Substitutions in a minibinder against a putative restriction endonuclease domain

The target is a putative restriction endonuclease domain-containing protein from Verrucomicrobiota, or possibly one domain of it: MPVQTEHRFNVEEYYRMAETGILPPDARVELLDGKIIDMSPIGPFHGGITKRLIRLFSGLAEGRWMVSAQDPVRLGDYSEPQPDLMLLKPEPDDYTSRHPVAADVFLLIEIADTSLKLDRQQKLPAYARAGICEVWLLNLPAKAIEVYREPHFDSYGSKQLLRSGDKASPLAFPDAVIDVALLLKLAK

The starting design is a minibinder of 93 residues: SKRIEKLIEYAAVAAGAFLIFAPEPDYEKYGFTKEEIEEIVEEILTDPEIKKQGREALRKWLESFGLTKYSDEYLDKNFDNGLKVFKKFLESQ

Structure prediction before any mutation:
Amino acid sequence: MPVQTEHRFNVEEYYRMAETGILPPDARVELLDGKIIDMSPIGPFHGGITKRLIRLFSGLAEGRWMVSAQDPVRLGDYSEPQPDLMLLKPEPDDYTSRHPVAADVFLLIEIADTSLKLDRQQKLPAYARAGICEVWLLNLPAKAIEVYREPHFDSYGSKQLLRSGDKASPLAFPDAVIDVALLLKLAK
Amino acid sequence: SKRIEKLIEYAAVAAGAFLIFAPEPDYEKYGFTKEEIEEIVEEILTDPEIKKQGREALRKWLESFGLTKYSDEYLDKNFDNGLKVFKKFLESQ
Repeated sequence: MPVQTEHRFNVEEYYRMAETGILPPDARVELLDGKIIDMSPIGPFHGGITKRLIRLFSGLAEGRWMVSAQDPVRLGDYSEPQPDLMLLKPEPDDYTSRHPVAADVFLLIEIADTSLKLDRQQKLPAYARAGICEVWLLNLPAKAIEVYREPHFDSYGSKQLLRSGDKASPLAFPDAVIDVALLLKLAK
Repeated sequence: SKRIEKLIEYAAVAAGAFLIFAPEPDYEKYGFTKEEIEEIVEEILTDPEIKKQGREALRKWLESFGLTKYSDEYLDKNFDNGLKVFKKFLESQ
């Protein structure tokens, strides 16, 4: 039986593979543009940045957003990635009846140490096509935050680079200010 | 024989495809009968060498989708489940 090398799995097929065990229960994967993509193990620096983001944004929220960490967002029939962090619109049931969609997302953050090429070439275009209004790519090798705004088709019309000495805030919440140096501070 | 090898490979892939897509069986397009499929599925379930051949056909098919991180043990467990589900479906036709 010949098999198509360019097959695109939709979300329904993706969940069926999990239900039937084709995807192991402990598989670290995500669905992006119909492709099942392996997620790299999370090292302690990446995990520490995630904890800092959770702490900082939870402390600043004042009921204005929910913090979601390493959980799915449904971007259409062929994409359901698991971003490192999102600021979501509050929902009365805390999203227990459905996954968030692009319209629910105030800010999406990806922490990139070894995944920078995948993030820029595959994830950013998918986020833009879905209408994610603002993405921060935490470029750990460069010790910088790449801020993407103004999604248009498969790209972002605005890119800003922030480094140590700069402040960062979501466009929707200019008072929610993060010190870039403190966020990206090395343990050693 | 070459025909039997193709039959084993078809049945293994068809069982996997059934778990993912629930497609209509197309064994007649390959010159196989329902009876041949039912018999080879039982042989895959009971004969370790035939199972090994079927497992590797399934692995190659899954790899064509980028699904590459299966131990032999895990794949055999899910393959057995898939074959049993597929056999039950064929018997209901």

The site comprises a target helix bearing E13, R16, M17 and T20, the loops on either side, and strand residues I36 and D38. From the binder's first helix, L19, I20 and F21 lie against the target helix and its flanking loops, while V13 touches target M1. Binder F65, in the third helix, meets target H7 and F9. In the following binder loop, L67 rests on target M17 and I36, and K69 forms a salt bridge with target D38. Binder Y70, Y74 and N78 engage the target loop running from G21 to P25.

All structures and outcomes described here are computed predictions rather than measurements, and real binding may differ. Each trial is compared with the template, meaning the best design up to that point.

Trial 1. Y74L replaces a tyrosine in the binder's fourth helix that hydrogen-bonds to the backbone of target G21 and rests against P24. The variant comes out behind in the prediction. It cannot be placed reliably on the target, so its contacts are unknown. Leucine has neither the hydroxyl nor the aromatic ring, which probably loosens the hold on this loop.

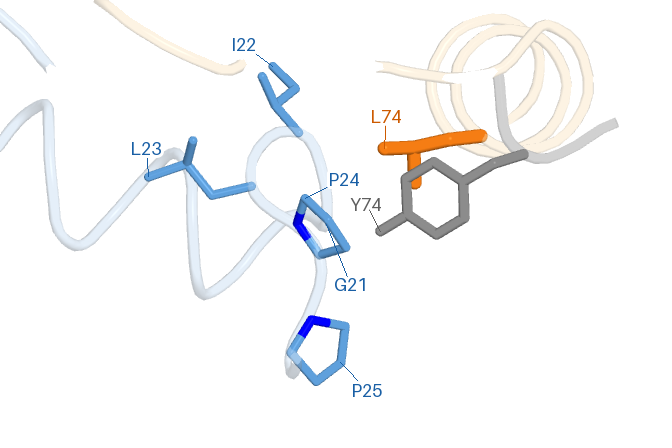
Y74L beside target G21 to P25, with the old side chain in gray, the new one in orange and target residues in blue. Only one of the repeated predictions is pictured each time, with dashes for its possible hydrogen bonds; the text follows the consensus of the predictions, so the two can differ.

Trial 2. I20H alters a first-helix residue whose side chain lies among target F9, M17 and I22 and whose backbone hydrogen-bonds to R16. Predicted affinity is lower, and no dependable binding arrangement emerges. A polar imidazole is plausibly a poor match for this hydrophobic patch, where it would shed water without finding good hydrogen-bond partners.

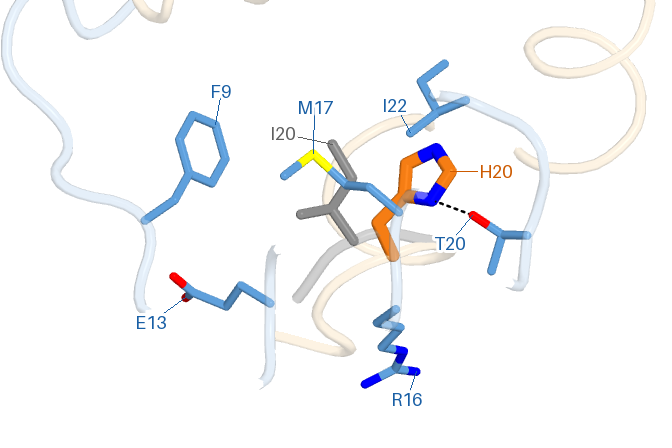
I20H among target F9, R16, M17 and I22.

Trial 3. L19F puts an aromatic ring in the first helix, where leucine touches target T20 and I22. The substitution is predicted to be harmful, and the binder's position becomes uncertain. Since both residues are hydrophobic, the likelier difficulty is the ring's greater size and flat shape.

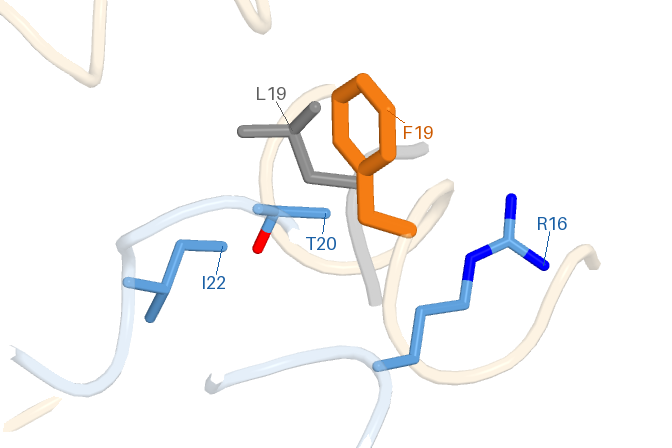
L19F near target R16, T20 and I22.

Trial 4. S64M lengthens a third-helix residue that only grazes target V3, Q4 and T5. This variant is predicted to bind more weakly. The modelled complex is too uncertain to show what methionine does, and the marginal contacts of serine do not explain the loss.

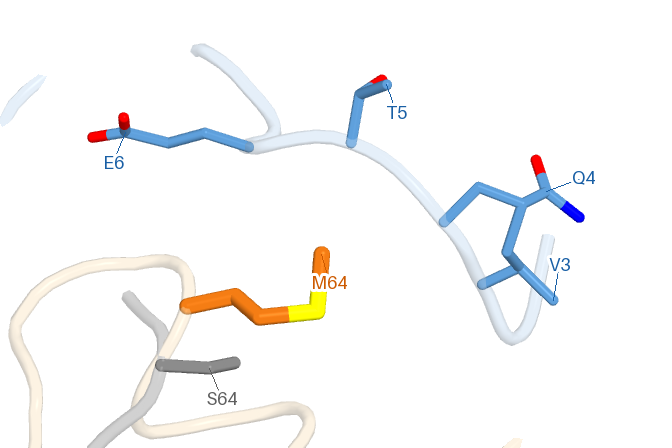
S64M alongside target V3 to E6.

Trial 5. Y74R exchanges the tyrosine that contacts target G21 and P24 for a long, positively charged residue. The design falls behind the template in the prediction, with no trustworthy placement on the target. Arginine can donate hydrogen bonds, but its flexible chain may not present a donor where the rigid tyrosine ring does.

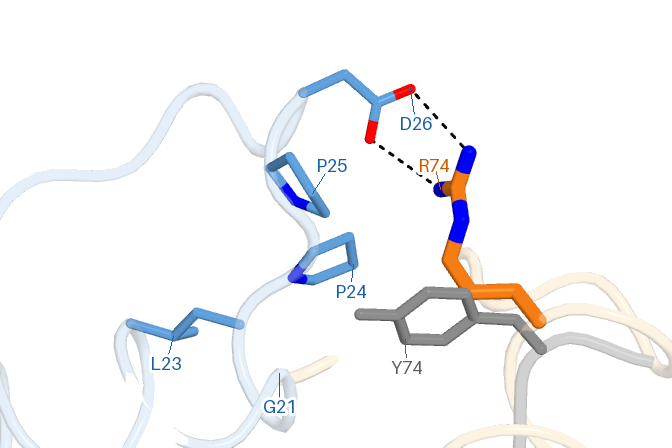
Y74R with target G21, L23, P24, P25 and D26.

Trial 6. Y70I changes a binder loop residue that hydrogen-bonds to the backbone of target I22 and leans on P24. Predicted affinity is lower, and the geometry of the complex is left unresolved. An isoleucine side chain cannot make that hydrogen bond, so a lost link to the target backbone is a reasonable explanation.

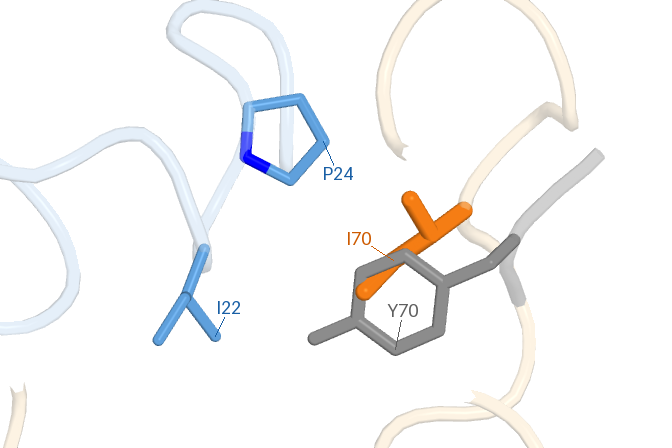
Y70I next to target I22 and P24.

Trial 7. F65L substitutes a smaller, aliphatic residue for the third-helix phenylalanine lying against target H7 and F9. The variant comes out ahead in the prediction and becomes the template. L65 keeps both partners, and nearby binder L67 gains contact with target F9. The smaller side chain may let the end of the helix and the adjoining loop settle more comfortably around that ring.

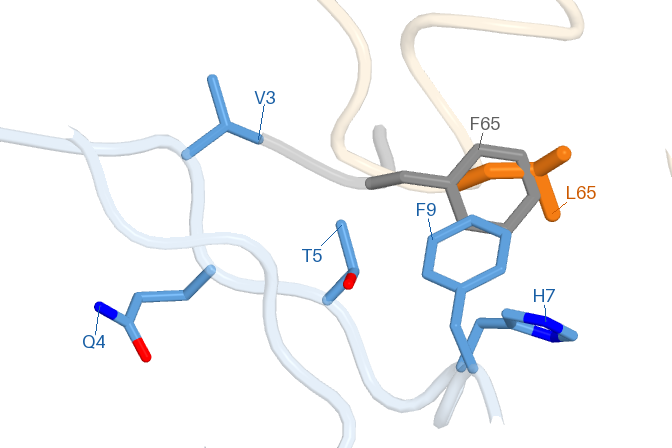
F65L with target T5, H7 and F9.

Trial 8. L67W enlarges a binder loop residue that now touches target F9 and M17. The design is predicted to bind more weakly, so leucine stays. Tryptophan reaches target M17, I22, L23 and I36 and hydrogen-bonds to the I22 backbone, while binder Y74 gains target P25 and binder N78 gains I22. However, binder Y70 loses its own bond to that backbone, binder I20 loses I22, and neither position 67 nor F21 still touches target F9. The indole appears to win its contacts by displacing more useful ones.

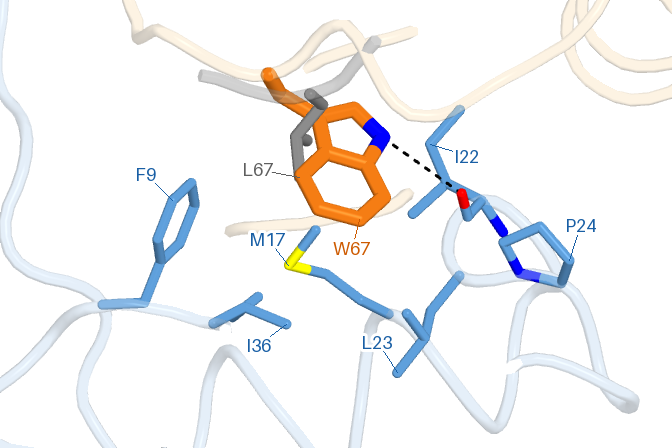
L67W amid target F9, M17, I22, L23 and I36.

Trial 9. F79L shrinks a fourth-helix residue that has no consistent contact with the target. Predicted affinity is much higher, and the substitution joins F65L in the template. L79 makes no steady target contact either, but the interface shifts: binder I20 gains contact with target F9, and binder L62 and N78 gain target I22. Meanwhile I20 leaves target I22, binder F21 leaves target F9, and the salt bridge from binder K69 is lost. Repacking within the binder may be responsible, although these exchanges do not by themselves explain so large a gain.

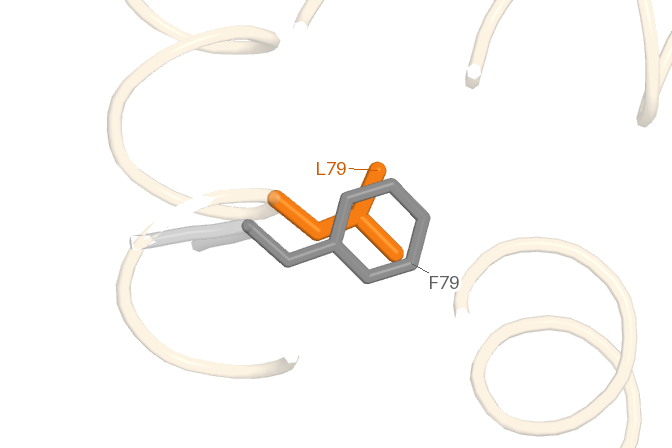
F79L, with no target residue near enough to be drawn.

Trial 10. G66Y adds a large side chain to a binder loop position that just brushes target T5. The variant comes out far behind in the prediction, even though tyrosine lies against target T5 and E6. Glycine just after a helix often adopts backbone angles that other residues tolerate poorly, so the substitution may strain the loop carrying binder L67 and Y70.

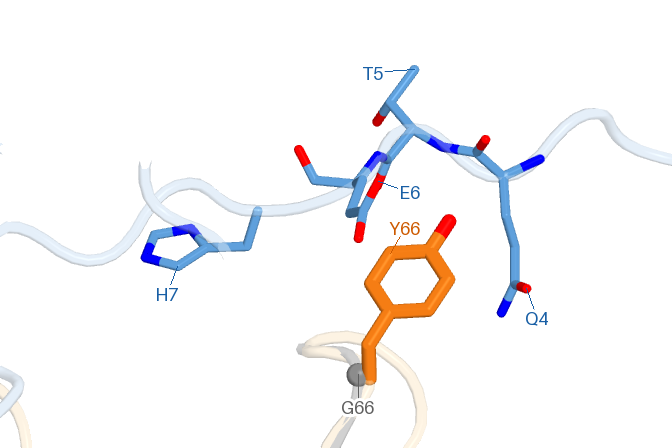
G66Y beside target Q4 to H7.

Trial 11. I20L swaps the first-helix isoleucine, now against target F9 and M17, for its isomer. The change is predicted to be very harmful. Leucine keeps target M17 and picks up I22 but loses F9. With size and hydrophobicity essentially unchanged, the result suggests that the position of the side-chain branch matters, perhaps for meeting F9.

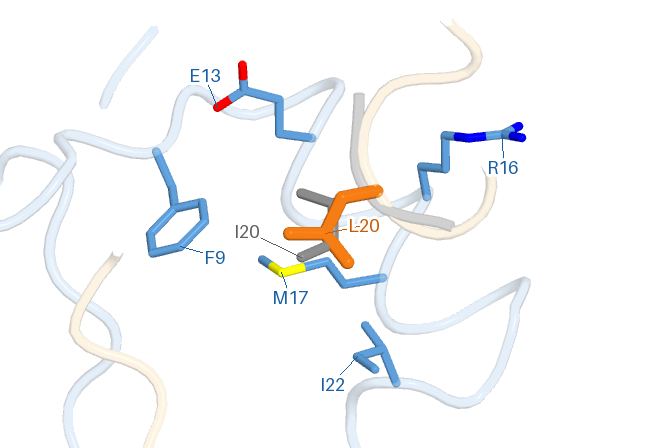
I20L facing target F9, M17 and I22.

Trial 12. I20R introduces a charge where the same isoleucine meets target F9 and M17. The variant is predicted to bind far more weakly, and no reliable complex is obtained. Arginine is probably too long and too polar for this patch, and nearby target R16 could add repulsion.

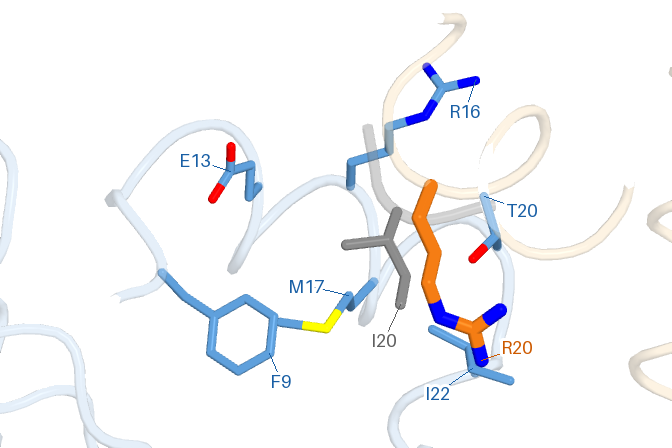
I20R laid onto the earlier design's pose, with target F9, R16, M17 and I22.

Trial 13. N78I replaces a fourth-helix asparagine that, in the template, touches target I22 and hydrogen-bonds to its backbone. The substitution is predicted to be helpful and is carried forward with F65L and F79L. I78 gives up the hydrogen bond but stays against I22. Binder I20 regains target I22 as binder L62 loses it, binder K69 recovers its salt bridge to target D38, and binder N81 bonds to the backbone of target T20. A nonpolar neighbour plausibly suits I22 better than an amide does, though the accompanying polar contacts may also contribute.

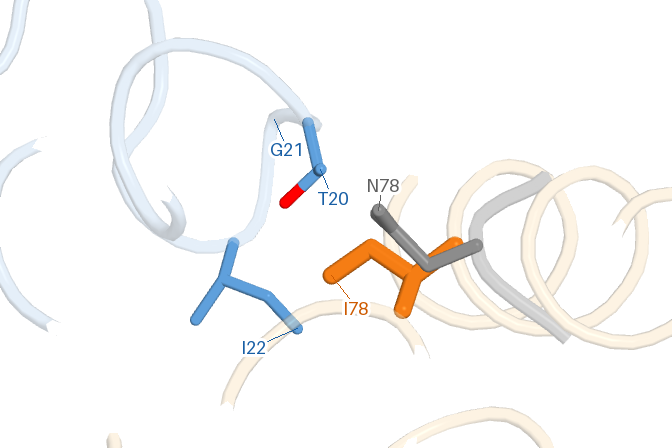
N78I near target T20, G21 and I22.

Trial 14. I20Y places a phenolic ring at the first-helix position that once again touches target F9, M17 and I22. Predicted affinity is much lower, and the binder has no well-defined placement. Tyrosine is likely too bulky, and together with histidine, leucine and arginine it points to a site that selects for both shape and hydrophobicity.

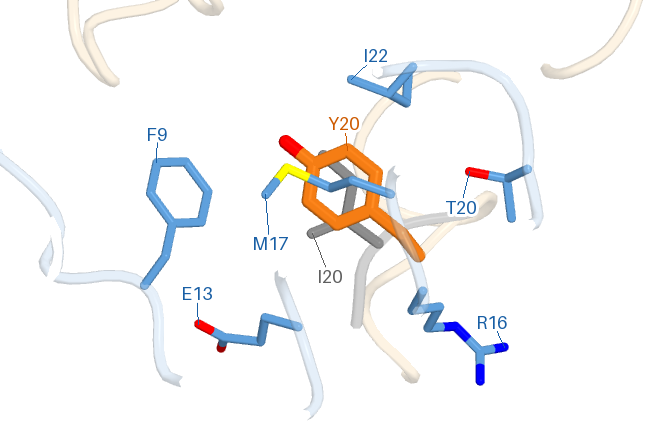
I20Y with target F9, E13, M17 and I22.

Trial 15. Y74F removes only the hydroxyl from the tyrosine that bonds to the backbone of target G21 and lies on P24. The design comes out far behind the template in the prediction. Phenylalanine preserves the P24 contact but loses the hydrogen bond. A precisely positioned hydroxyl therefore seems important, which also fits the results for leucine and arginine.

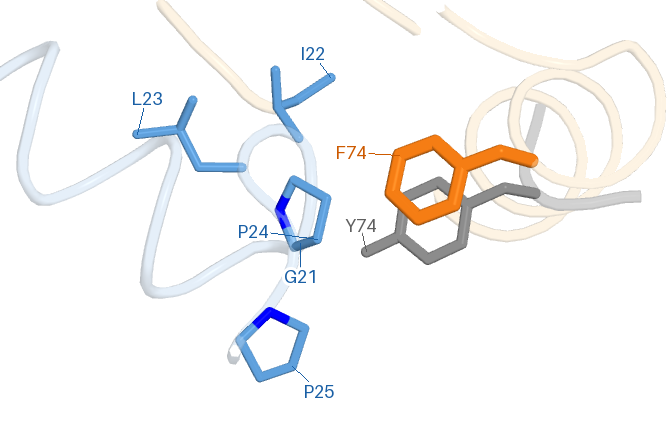
Y74F against target G21 to P25.

The best design overall is F65L+N78I+F79L, which is predicted to bind far more tightly than the starting design and has a confidently modelled interface. Its sequence is: SKRIEKLIEYAAVAAGAFLIFAPEPDYEKYGFTKEEIEEIVEEILTDPEIKKQGREALRKWLESLGLTKYSDEYLDKILDNGLKVFKKFLESQ

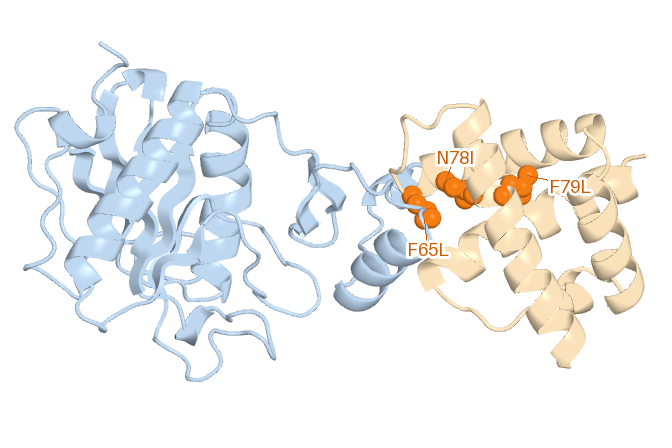
The whole final complex, with the target in pale blue, the binder in pale orange and the side chains of F65L+N78I+F79L as orange spheres.

For this target, the predictions favor a binder that covers the hydrophobic surface of F9, M17 and I22 with moderately sized aliphatic side chains. Binder I20 is central and is preferred to every alternative tried, even leucine. Around it, they favor leucine at 19 against target T20 and I22, leucine at 65 and 67 against target F9, and isoleucine at 78 against target I22. Leucine is also strongly preferred to phenylalanine at binder position 79, so residues behind the interface deserve attention.

The predictions also favor tyrosines at binder positions 70 and 74, bonding to the backbone of target I22 and G21 respectively, with the clearest evidence for the hydroxyl of Y74. Binder F21 against target H7 and E13, K69 paired with target D38, and N81 bonded to target T20 complete the modelled interface, although none is tested by substitution. The changes to avoid are polar, charged or differently shaped residues at binder position 20, aromatic bulk at 19, 66 or 67, methionine at 64, and the loss of either tyrosine. Added contacts appear to be of little value when they disturb this arrangement.